Biochemist: The target is a Lysobacter protein, annotated as an ATP-binding sugar transporter from pro-phage family protein: MTSPFENMDDVLFETLGVVARIERDGGHTVRSLIMVRDGVERLGEFQQVIGRARHVVARNSEWVFRRGDEVTLDGRTQSVETLVRDDGLINEAILHG

The starting binder is an antibody Fv, numbered sequentially along each chain: VH: QVQLQESGAELMKPGASVKLSCKTSGYSLKHAIIEWLKQRPGHGLEWVGEILLQYGDPKYNEKFKGRATFTADTSSNMAYMQLSSLTTEDSAIYYCARVDFSFNKLQYYWGQGTSVTVSS VL: DIVMTQSPSSLSVSAGEKVTLSCKSSQSLLFDDGEYNYLAWYQQKPGQAPKLLIYGASIRGSGVPDRFTGSGSGTDFTLTISSVQAEDLAVYYCQNEDQGSQTFGAGTKLELK

This is the structural model for those sequences.
Amino acid sequence: MTSPFENMDDVLFETLGVVARIERDGGHTVRSLIMVRDGVERLGEFQQVIGRARHVVARNSEWVFRRGDEVTLDGRTQSVETLVRDDGLINEAILHG
Amino acid sequence: QVQLQESGAELMKPGASVKLSCKTSGYSLKHAIIEWLKQRPGHGLEWVGEILLQYGDPKYNEKFKGRATFTADTSSNMAYMQLSSLTTEDSAIYYCARVDFSFNKLQYYWGQGTSVTVSS
Amino acid sequence: DIVMTQSPSSLSVSAGEKVTLSCKSSQSLLFDDGEYNYLAWYQQKPGQAPKLLIYGASIRGSGVPDRFTGSGSGTDFTLTISSVQAEDLAVYYCQNEDQGSQTFGAGTKLELK
């Protein structure tokens, strides 16, 4: 077992994460431990808030989101609109639907 | 250490409903999944479905949809399966299993099974 | 639904023999970048609940003896017991771990001569 200090992302996901069901290409459904960020502001070209979206965050070792992934949380299915961050360890995507 | 305790044996009549319980012990349940399996003598194992405990989000095998209902009470560490419109084909041992996610590993913990007998 | 086909249905062997059990799926269980197979093996001894032996096609569960080896990929999988022990008397099930269509094979019953 690795040290918590060497795996701080793992500790965060174990503490803050939720299990979601993810389906790609209408095929297999997997379960993945992800983090959810609700109400993330979407900004227009003049820095005004034009809406709010849910973001989902996964460890690259478990799942790398792709446009069109169907993410089911709490009985609600939403699609990945776009990937907004991927640093090789953690990736974050915007959900729509 | 995670342990599961299932409810006791049930004797039922056709057309009735039964509610089975599965109590988990140990630490946090927020990432846990409770799976329900059916085993009839001579018929192997059959997946009934599962519930994600964080949100109480169930998923059912199509063969049981409309008759099986999964619920959970995370404050008491309990999961439940209700099976309605019982027939003799529902006579089986029903297992609950807890599945924990931890660092890219799946950990499975099994209950001892609950016998359900449906007869006229 | 993904159909899981196990063979043989039963097998009678002497202690110390090597056995190989087959599991075939009707669709590929290789998903998510083509590296992980969503295939598990379970052992069920008489009168007991099932016990996880192998997941991800080849990864031994905690406390599982080295004599149990899982292999295969895609649609064809095997469980090998390198030297059968008396305590290995059980039914062995393979399982598709796909959440959209989780299914079990019919099982292979291992008996000792």
């Amino acid at each position: 077992m690795t040290s918590p200090f060497e795996n701080m992302d793992d500790v965060l996901f174990e503490t803050l994460g939720v299990v979601a069901r993810i389906e790609r290409d209408g095929g297999h459904t997997v379960r993945s431990l992800i983090m959810v960020r609700d109400g993330v502001e979407r900004l227009g070209e003049f820095q005004q808030v034009i809406g709010r979206a849910r973001h989902v965050v996964a460890r690259n070792s478990e799942w790398v989101f792709r446009r069109g992934d169907e993410v089911t949380l709490d009985g609600r299915t939403q699609s990945v609109e776009t990937l907004v961050r991927d640093d090789g360890l953690i990736n974050e995507a915007i959900l729509h639907g | 250490q995670v342990q599961l305790q299932e409810s006791g044996a049930e004797l039922m009549k056709p057309g009735a409903s039964v509610k089975l319980s599965c109590k988990t012990s140990g630490y946090s349940l927020k990432h846990a999944i409770i799976e329900w399996l059916k085993q009839r003598p001579g018929h192997g194992l059959e997946w009934v479905g599962e519930i994600l405990l964080q949100y109480g989000d169930p998923k059912y095998n199509e063969k049981f949809k409309g008759r099986a209902t999964f619920t959970a009470d995370t404050s008491s560490n309990m999961a439940y399966m209700q099976l309605s419109s019982l027939t003799t084909e529902d006579s089986a041992i029903y297992y609950c299993a807890r599945v924990d996610f931890s660092f890219n590993k799946l950990q499975y913990y099994w209950g001892q099974g609950t016998s359900v007998t449906v007869s006229s | 639904d993904i159909v899981m086909t196990q063979s043989p249905s039963s097998l009678s062997v002497s202690a110390g023999e090597k056995v190989t059990l087959s599991c075939k799926s009707s669709q590929s269980l290789l998903f998510d970048d083509g590296e992980y197979n969503y295939l598990a093996w379970y052992q069920q001894k008489p009168g007991q609940a099932p016990k996880l032996l192998i997941y991800g096609a080849s990864i031994r569960g905690s406390g599982v003896p080295d004599r149990f080896t899982g292999s295969g990929s895609g649609t064809d999988f095997t469980l090998t017991i390198s030297s059968v022990q008396a305590e290995d008397l059980a039914v062995y099930y393979c399982q598709n771990e796909d959440q959209g269509s989780q299914t079990f094979g019919a099982g292979t019953k291992l008996e000792l001569k």

Where do they meet?

Structural biologist: All structures and outcomes here are computed, with no experimental backing. Heavy-chain Glu35, Glu50 and Asp57 form salt bridges with the target's strand arginines, Arg21 and Arg31. Heavy-chain loops also cover target Val18 and Val19 and reach the helix bearing Asp10 and Glu14. The light chain meets target His28, Thr29 and Val30.

Biochemist: Is there any binding benefit from heavy-chain Asp57Ser?

Structural biologist: No predicted benefit or harm, so Asp stays. In CDR-H2, Ser keeps the backbone hydrogen bond to target Arg21 but loses the salt bridge and the contacts with Asp74 and Gly75. That bridge seems dispensable, perhaps because heavy-chain Glu50 pairs with the same arginine.

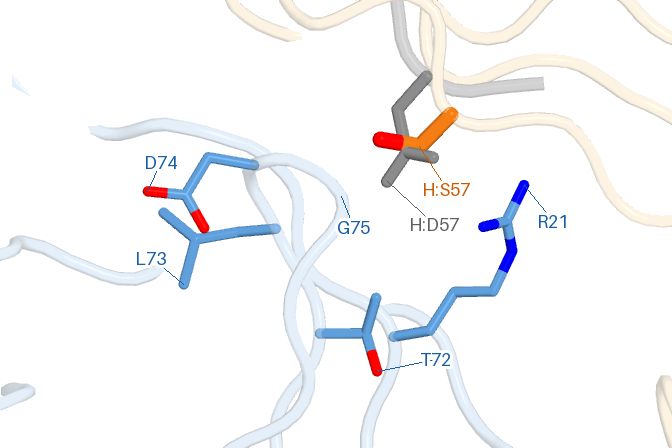
Heavy-chain Asp57Ser, with the old side chain gray, the new one orange, and target residues including Arg21 and Asp74 blue. The close-ups each come from a single predicted structure, whose polar contacts are dashed; only those that persist from model to model count as bonds in the text.

Biochemist: What does light-chain Asp98Asn do to complex formation?

Structural biologist: It is predicted to leave it about the same, and isn't kept. This CDR-L3 residue hydrogen-bonds to target His28 and the Thr29 backbone as either acid or amide, suggesting the charge is unnecessary.

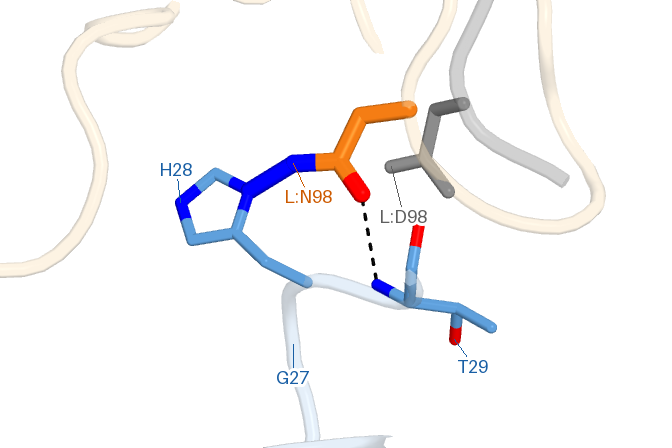
Light-chain Asp98Asn beside target Gly27, His28 and Thr29.

Biochemist: How would light-chain Phe31Leu with Gly100Arg change the interaction?

Structural biologist: Little change is expected, and neither is adopted. Leu in CDR-L1 retains target Trp63 but loses His28 and Val30, while Arg adds a hydrogen bond to the target's Gly27 backbone. Loss and gain may cancel.

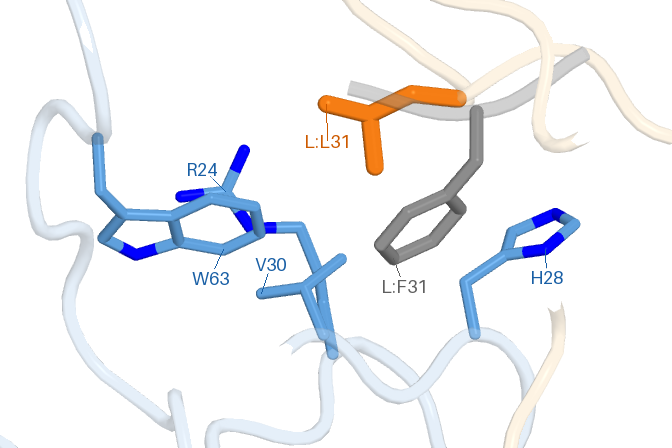
Light-chain Phe31Leu near target His28, Val30 and Trp63.

Biochemist: What is the net effect of heavy-chain Asp57Glu?

Structural biologist: Essentially none is predicted, so the starting design stands. The longer acid keeps hydrogen bonds to target Arg21 and Gly75 but, like Ser, gives up the salt bridge.

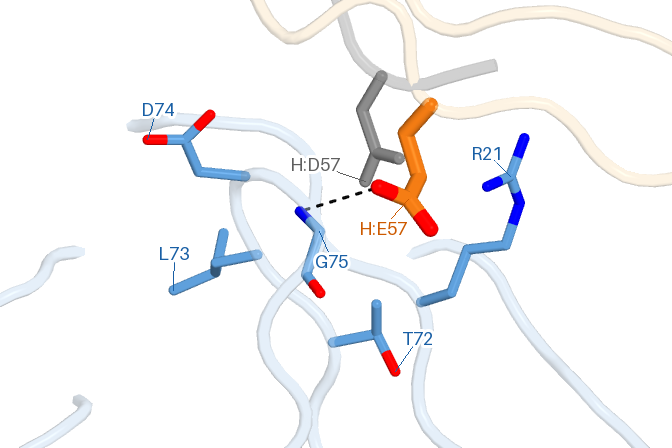
Heavy-chain Asp57Glu with target Arg21, Asp74 and Gly75.

Biochemist: Any benefit from heavy-chain Val99Ile plus Phe103Pro?

Structural biologist: Yes, a large predicted benefit, making this the best design so far. In CDR-H3, Pro keeps Phe's contacts with target Asp10 and Glu14, adds Leu33 and Arg59, and makes its backbone hydrogen bond with Arg59 instead of Glu14. Heavy-chain Asn104 gains a bond to target Asp10. Proline restricts the backbone and may hold the loop in a suitable shape. Ile, like Val, only grazes target Arg31, but the two mutations' contributions can't be separated.

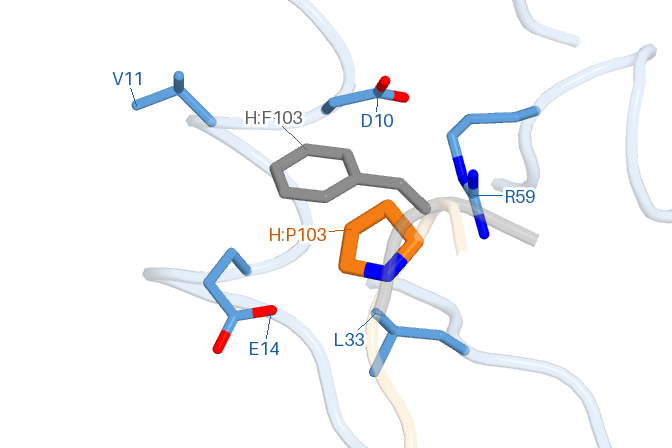
Heavy-chain Phe103Pro among target Asp10, Glu14, Leu33 and Arg59.

Biochemist: How does complex formation fare with heavy-chain Phe101Tyr and light-chain Gly100Ile?

Structural biologist: It is predicted to be disfavoured, so both are dropped. Tyr gains a hydrogen bond to the target's Arg31 backbone but loses Phe's contacts with Leu33 and Glu62. Ile rests against target Thr29, which Gly only brushes. Either a shifted ring or lost glycine flexibility could be responsible.

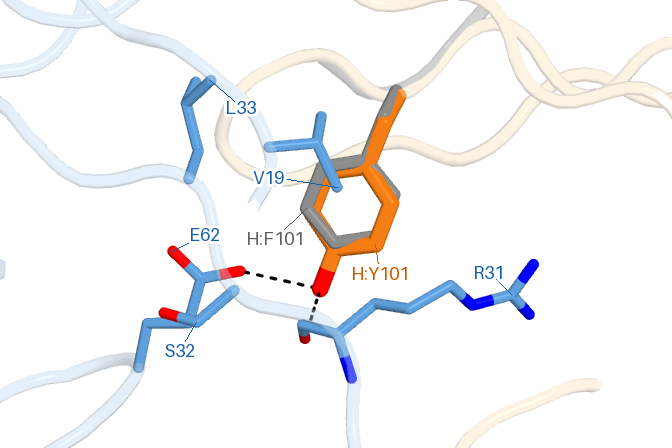
Heavy-chain Phe101Tyr with target Val19, Arg31, Leu33 and Glu62.

Biochemist: How would light-chain Tyr38Thr with Gln99Val alter binding?

Structural biologist: They would be expected to weaken it, and aren't kept. Thr scarcely reaches target Val30, where the Tyr ring sits. Val preserves the backbone pairing with target Thr29 but loses Gln's Val30 contact and hydrogen bond to Arg31. Two shorter side chains may leave this strand poorly covered.

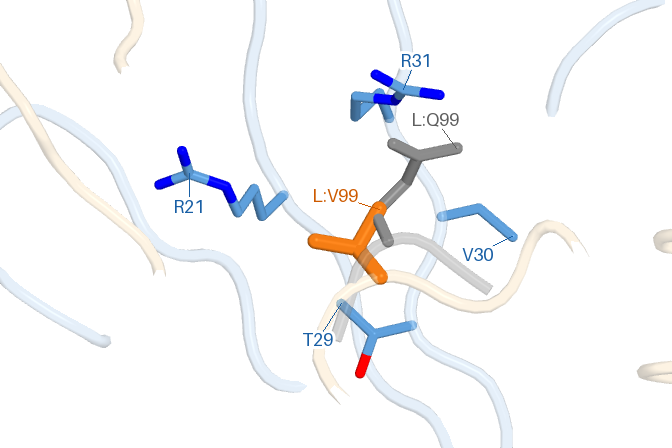
Light-chain Gln99Val beside target Thr29, Val30 and Arg31.

Biochemist: What is the net effect of light-chain Gln99Leu?

Structural biologist: A net gain in predicted binding, and it becomes the best design so far. Leu also gives up target Val30 and the Arg31 hydrogen bond, while still lying against Thr29 and Arg31. Heavy-chain Glu50 and Pro58 gain contacts with target Arg21. Leucine may fit the nonpolar parts of these target side chains, although its own contacts don't distinguish it from valine.

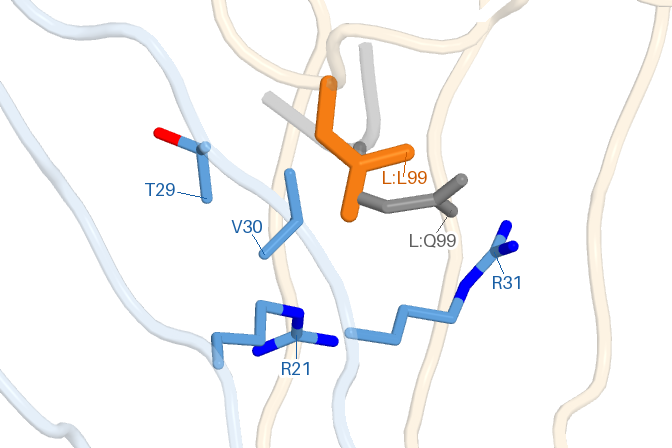
Light-chain Gln99Leu with target Arg21, Thr29 and Arg31.

Biochemist: Any benefit from heavy-chain Pro103Tyr with light-chain Asp32Ser?

Structural biologist: None. The pair is a large predicted liability and is discarded. Tyr loses target Leu33 and Arg59 and bonds through its backbone to Glu14, much like the original Phe. Ser still bonds to target Arg24 but loses Trp63. This fits a preference for proline, without isolating it.

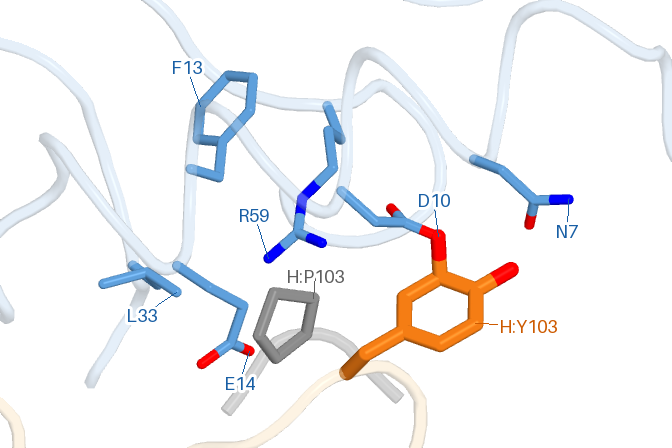
Heavy-chain Pro103Tyr among target Asp10, Glu14, Leu33 and Arg59.

Biochemist: What is your prediction for complex formation with light-chain Gly100Arg alone?

Structural biologist: It is predicted to be disfavoured, so Gly stays. Where Gly skims the target, Arg contacts Gly27 and hydrogen-bonds to the Gly26 backbone. Those additions don't explain the loss, and the earlier neutral pairing suggests the cost depends on context.

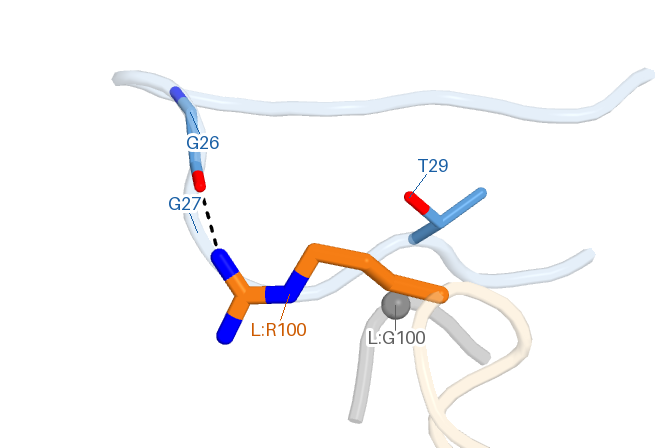
Light-chain Gly100Arg near target Gly26, Gly27 and Thr29.

Biochemist: How would light-chain Tyr38Phe plus Leu99Val change the interaction?

Structural biologist: They would greatly weaken the modelled interaction, so neither is retained. Phe keeps target Val30 and adds His28, and Val has the same partners as Leu, so the direct contacts explain little. However, heavy-chain Glu50 and Pro58 lose the contacts with target Arg21 that accompany Leu, which may matter.

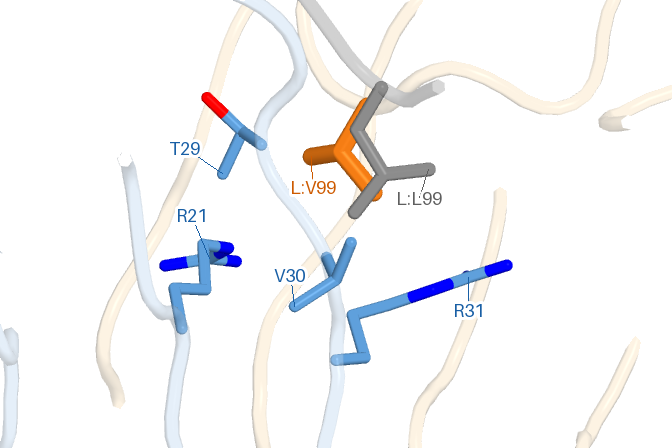
Light-chain Leu99Val with target Arg21, Thr29 and Arg31.

Biochemist: What is the net effect of heavy-chain Ile33Phe with light-chain Asp98Tyr?

Structural biologist: A large net loss in predicted binding, and the variant is set aside. Phe keeps target Arg31 and adds Val19. Tyr lies against target His28 and Val30 but forfeits the hydrogen bonds that both Asp and Asn make. That is a plausible cause, though the bulkier Phe could contribute.

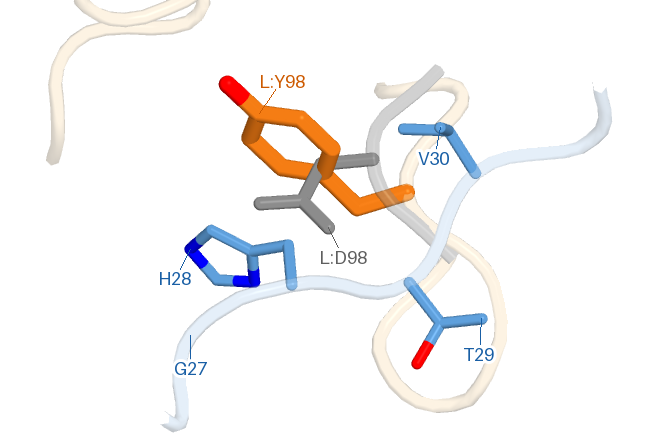
Light-chain Asp98Tyr beside target His28, Thr29 and Val30.

Biochemist: Any benefit from heavy-chain Lys30Arg and Tyr108Phe?

Structural biologist: Yes, a predicted benefit, and this is now the best design so far. In CDR-H1, Lys bonds to the target's Thr15 backbone. Arg bonds to the Leu16 backbone instead, touches Gly17 and pairs backbone to backbone with Val19. Its guanidinium suits backbone carbonyls and may reseat the loop. Heavy-chain residue 108 makes no lasting target contact either way, but could act indirectly.

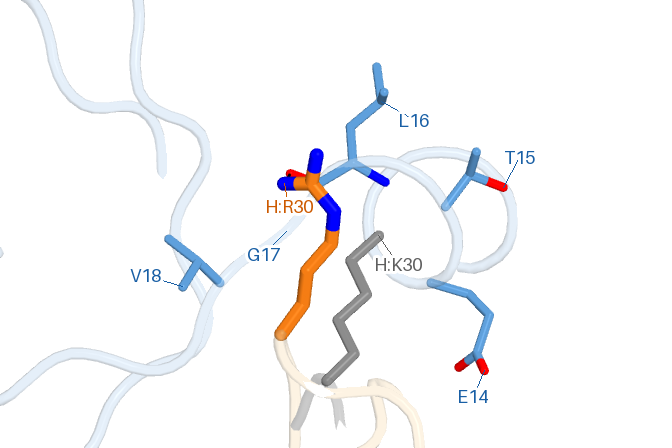
Heavy-chain Lys30Arg alongside target Thr15, Leu16 and Gly17.

Biochemist: What does light-chain Leu99Tyr do to complex formation?

Structural biologist: It is predicted to disfavour it strongly, so Leu stays. Tyr gains target Val30 and a hydrogen bond to Arg31, but loses the packing Leu now has against Arg21 and Thr29. Heavy-chain Arg30 also loses its pairing with target Val19. The ring may be too bulky here.

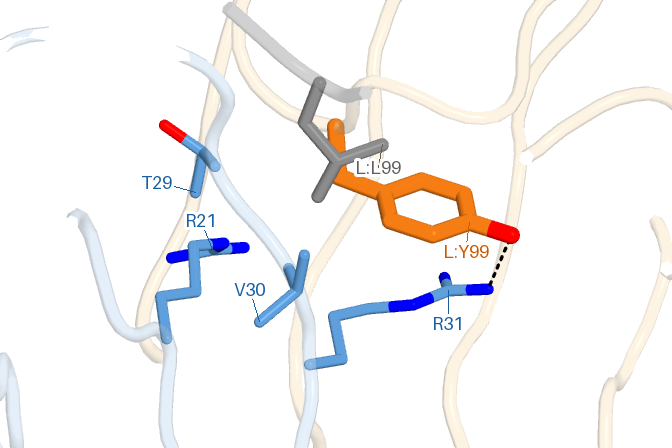
Light-chain Leu99Tyr with target Arg21, Thr29, Val30 and Arg31.

Biochemist: How would heavy-chain Asp57Tyr affect the interaction?

Structural biologist: It would be expected to weaken it greatly, and is rejected. Tyr reaches target Thr72 but loses Asp's hydrogen bonds to the Asp74 and Gly75 backbone, while heavy-chain Leu52 and Pro58 lose strand contacts. Since Ser is tolerated in the starting design without bonding to that loop, bulk seems the likelier problem.

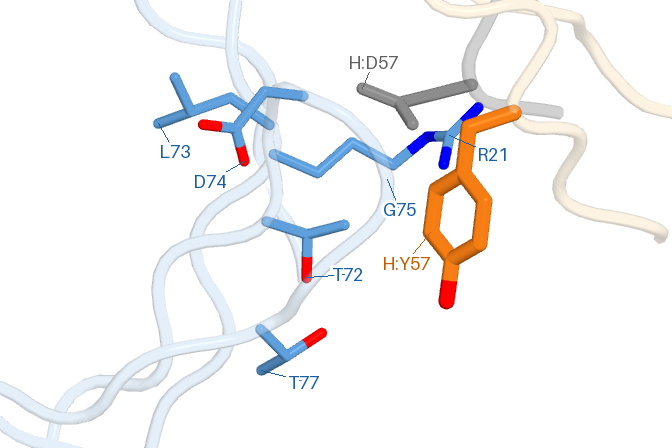
Heavy-chain Asp57Tyr near target Arg21, Thr72, Asp74 and Gly75.

Biochemist: What is the net effect of heavy-chain Leu52Trp with Phe101Val?

Structural biologist: A large computed loss in binding, so both are dropped. Trp adds target Thr72 and Leu73 to Leu's contacts, but Val keeps only Val19, surrendering Arg31, Ser32, Leu33 and Glu62. Heavy-chain Arg30 loses its hold too. The uncovered patch, crowding by Trp, or both could explain it.

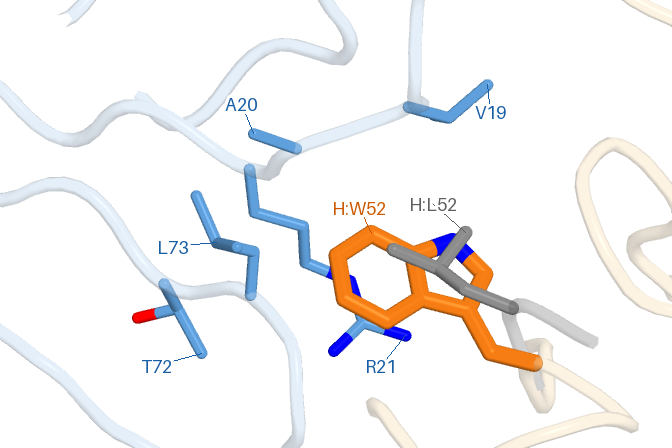
Heavy-chain Leu52Trp among target Val19, Arg21, Thr72 and Leu73.

Biochemist: Any benefit from heavy-chain Ala32Val with light-chain Phe31Thr?

Structural biologist: None, they are a major predicted liability and aren't kept. Thr loses the ring's contacts with target His28 and Val30, and Val loses Ala's faint touch on Val19. Leu at light-chain 31 sheds the same contacts in a neutral variant, though it keeps target Trp63, so complete disengagement or the heavy-chain mutation may be the cause.

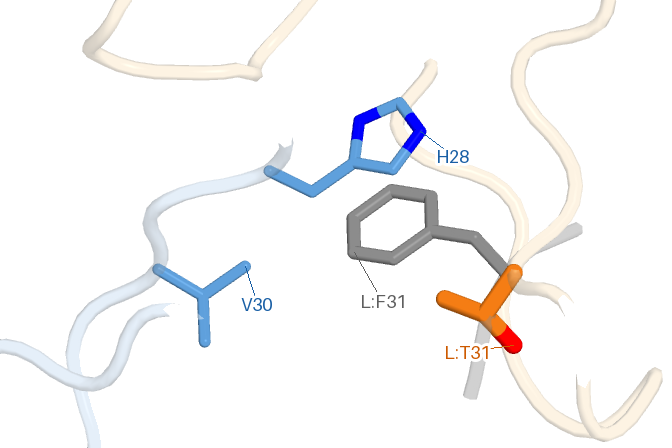
Light-chain Phe31Thr beside target His28 and Val30.

Biochemist: How does complex formation fare with heavy-chain Phe101Leu and light-chain Phe31Tyr?

Structural biologist: It is predicted to be about unchanged, so the best design so far stands. Leu keeps target Val19, Arg31 and Ser32 but loses Leu33 and Glu62. Tyr trades target Val30 for Arg24 and a hydrogen bond to Asp25. Leu may suffice, or Tyr may compensate.

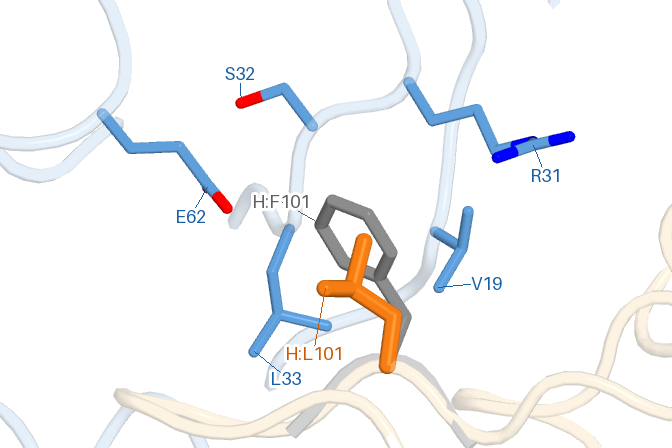
Heavy-chain Phe101Leu with target Val19, Arg31, Ser32 and Leu33.

Biochemist: Which design comes out best overall?

Structural biologist: The one carrying heavy-chain Lys30Arg, Val99Ile, Phe103Pro and Tyr108Phe with light-chain Gln99Leu. Its interface is confidently modelled, and its predicted binding is far better than the starting design's: VH: QVQLQESGAELMKPGASVKLSCKTSGYSLRHAIIEWLKQRPGHGLEWVGEILLQYGDPKYNEKFKGRATFTADTSSNMAYMQLSSLTTEDSAIYYCARIDFSPNKLQFYWGQGTSVTVSS VL: DIVMTQSPSSLSVSAGEKVTLSCKSSQSLLFDDGEYNYLAWYQQKPGQAPKLLIYGASIRGSGVPDRFTGSGSGTDFTLTISSVQAEDLAVYYCQNEDLGSQTFGAGTKLELK

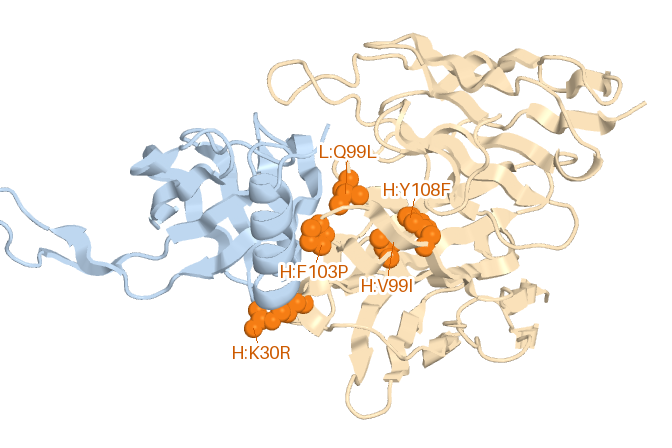
The final complex, with the target pale blue, the binder pale orange and the mutated side chains as orange spheres.

Biochemist: So what does this target want from a binder?

Structural biologist: The predictions favour combining hydrophobic cover with hydrogen bonds to the target's backbone. Heavy-chain Glu35 and Glu50, never varied, pair with the target's arginines, while heavy-chain Ile33, Leu52 and Phe101 surround target Val19. Heavy-chain Pro103 by the helix and Arg30 at its end are favoured, each alongside its companion mutation. On the light chain, the preference is for leucine at 99, a compact hydrogen-bonding Asp or Asn at 98, and glycine at 100, with Tyr38 retained and a residue at 31 large enough to reach the target.

They argue most directly against tyrosine at heavy-chain 57 or light-chain 99. Paired mutations also caution against aromatics at heavy-chain 103 or light-chain 98, and valine at heavy-chain 101 or light-chain 99. An added hydrogen bond is no guarantee of better predicted binding, especially when the surrounding contacts slip.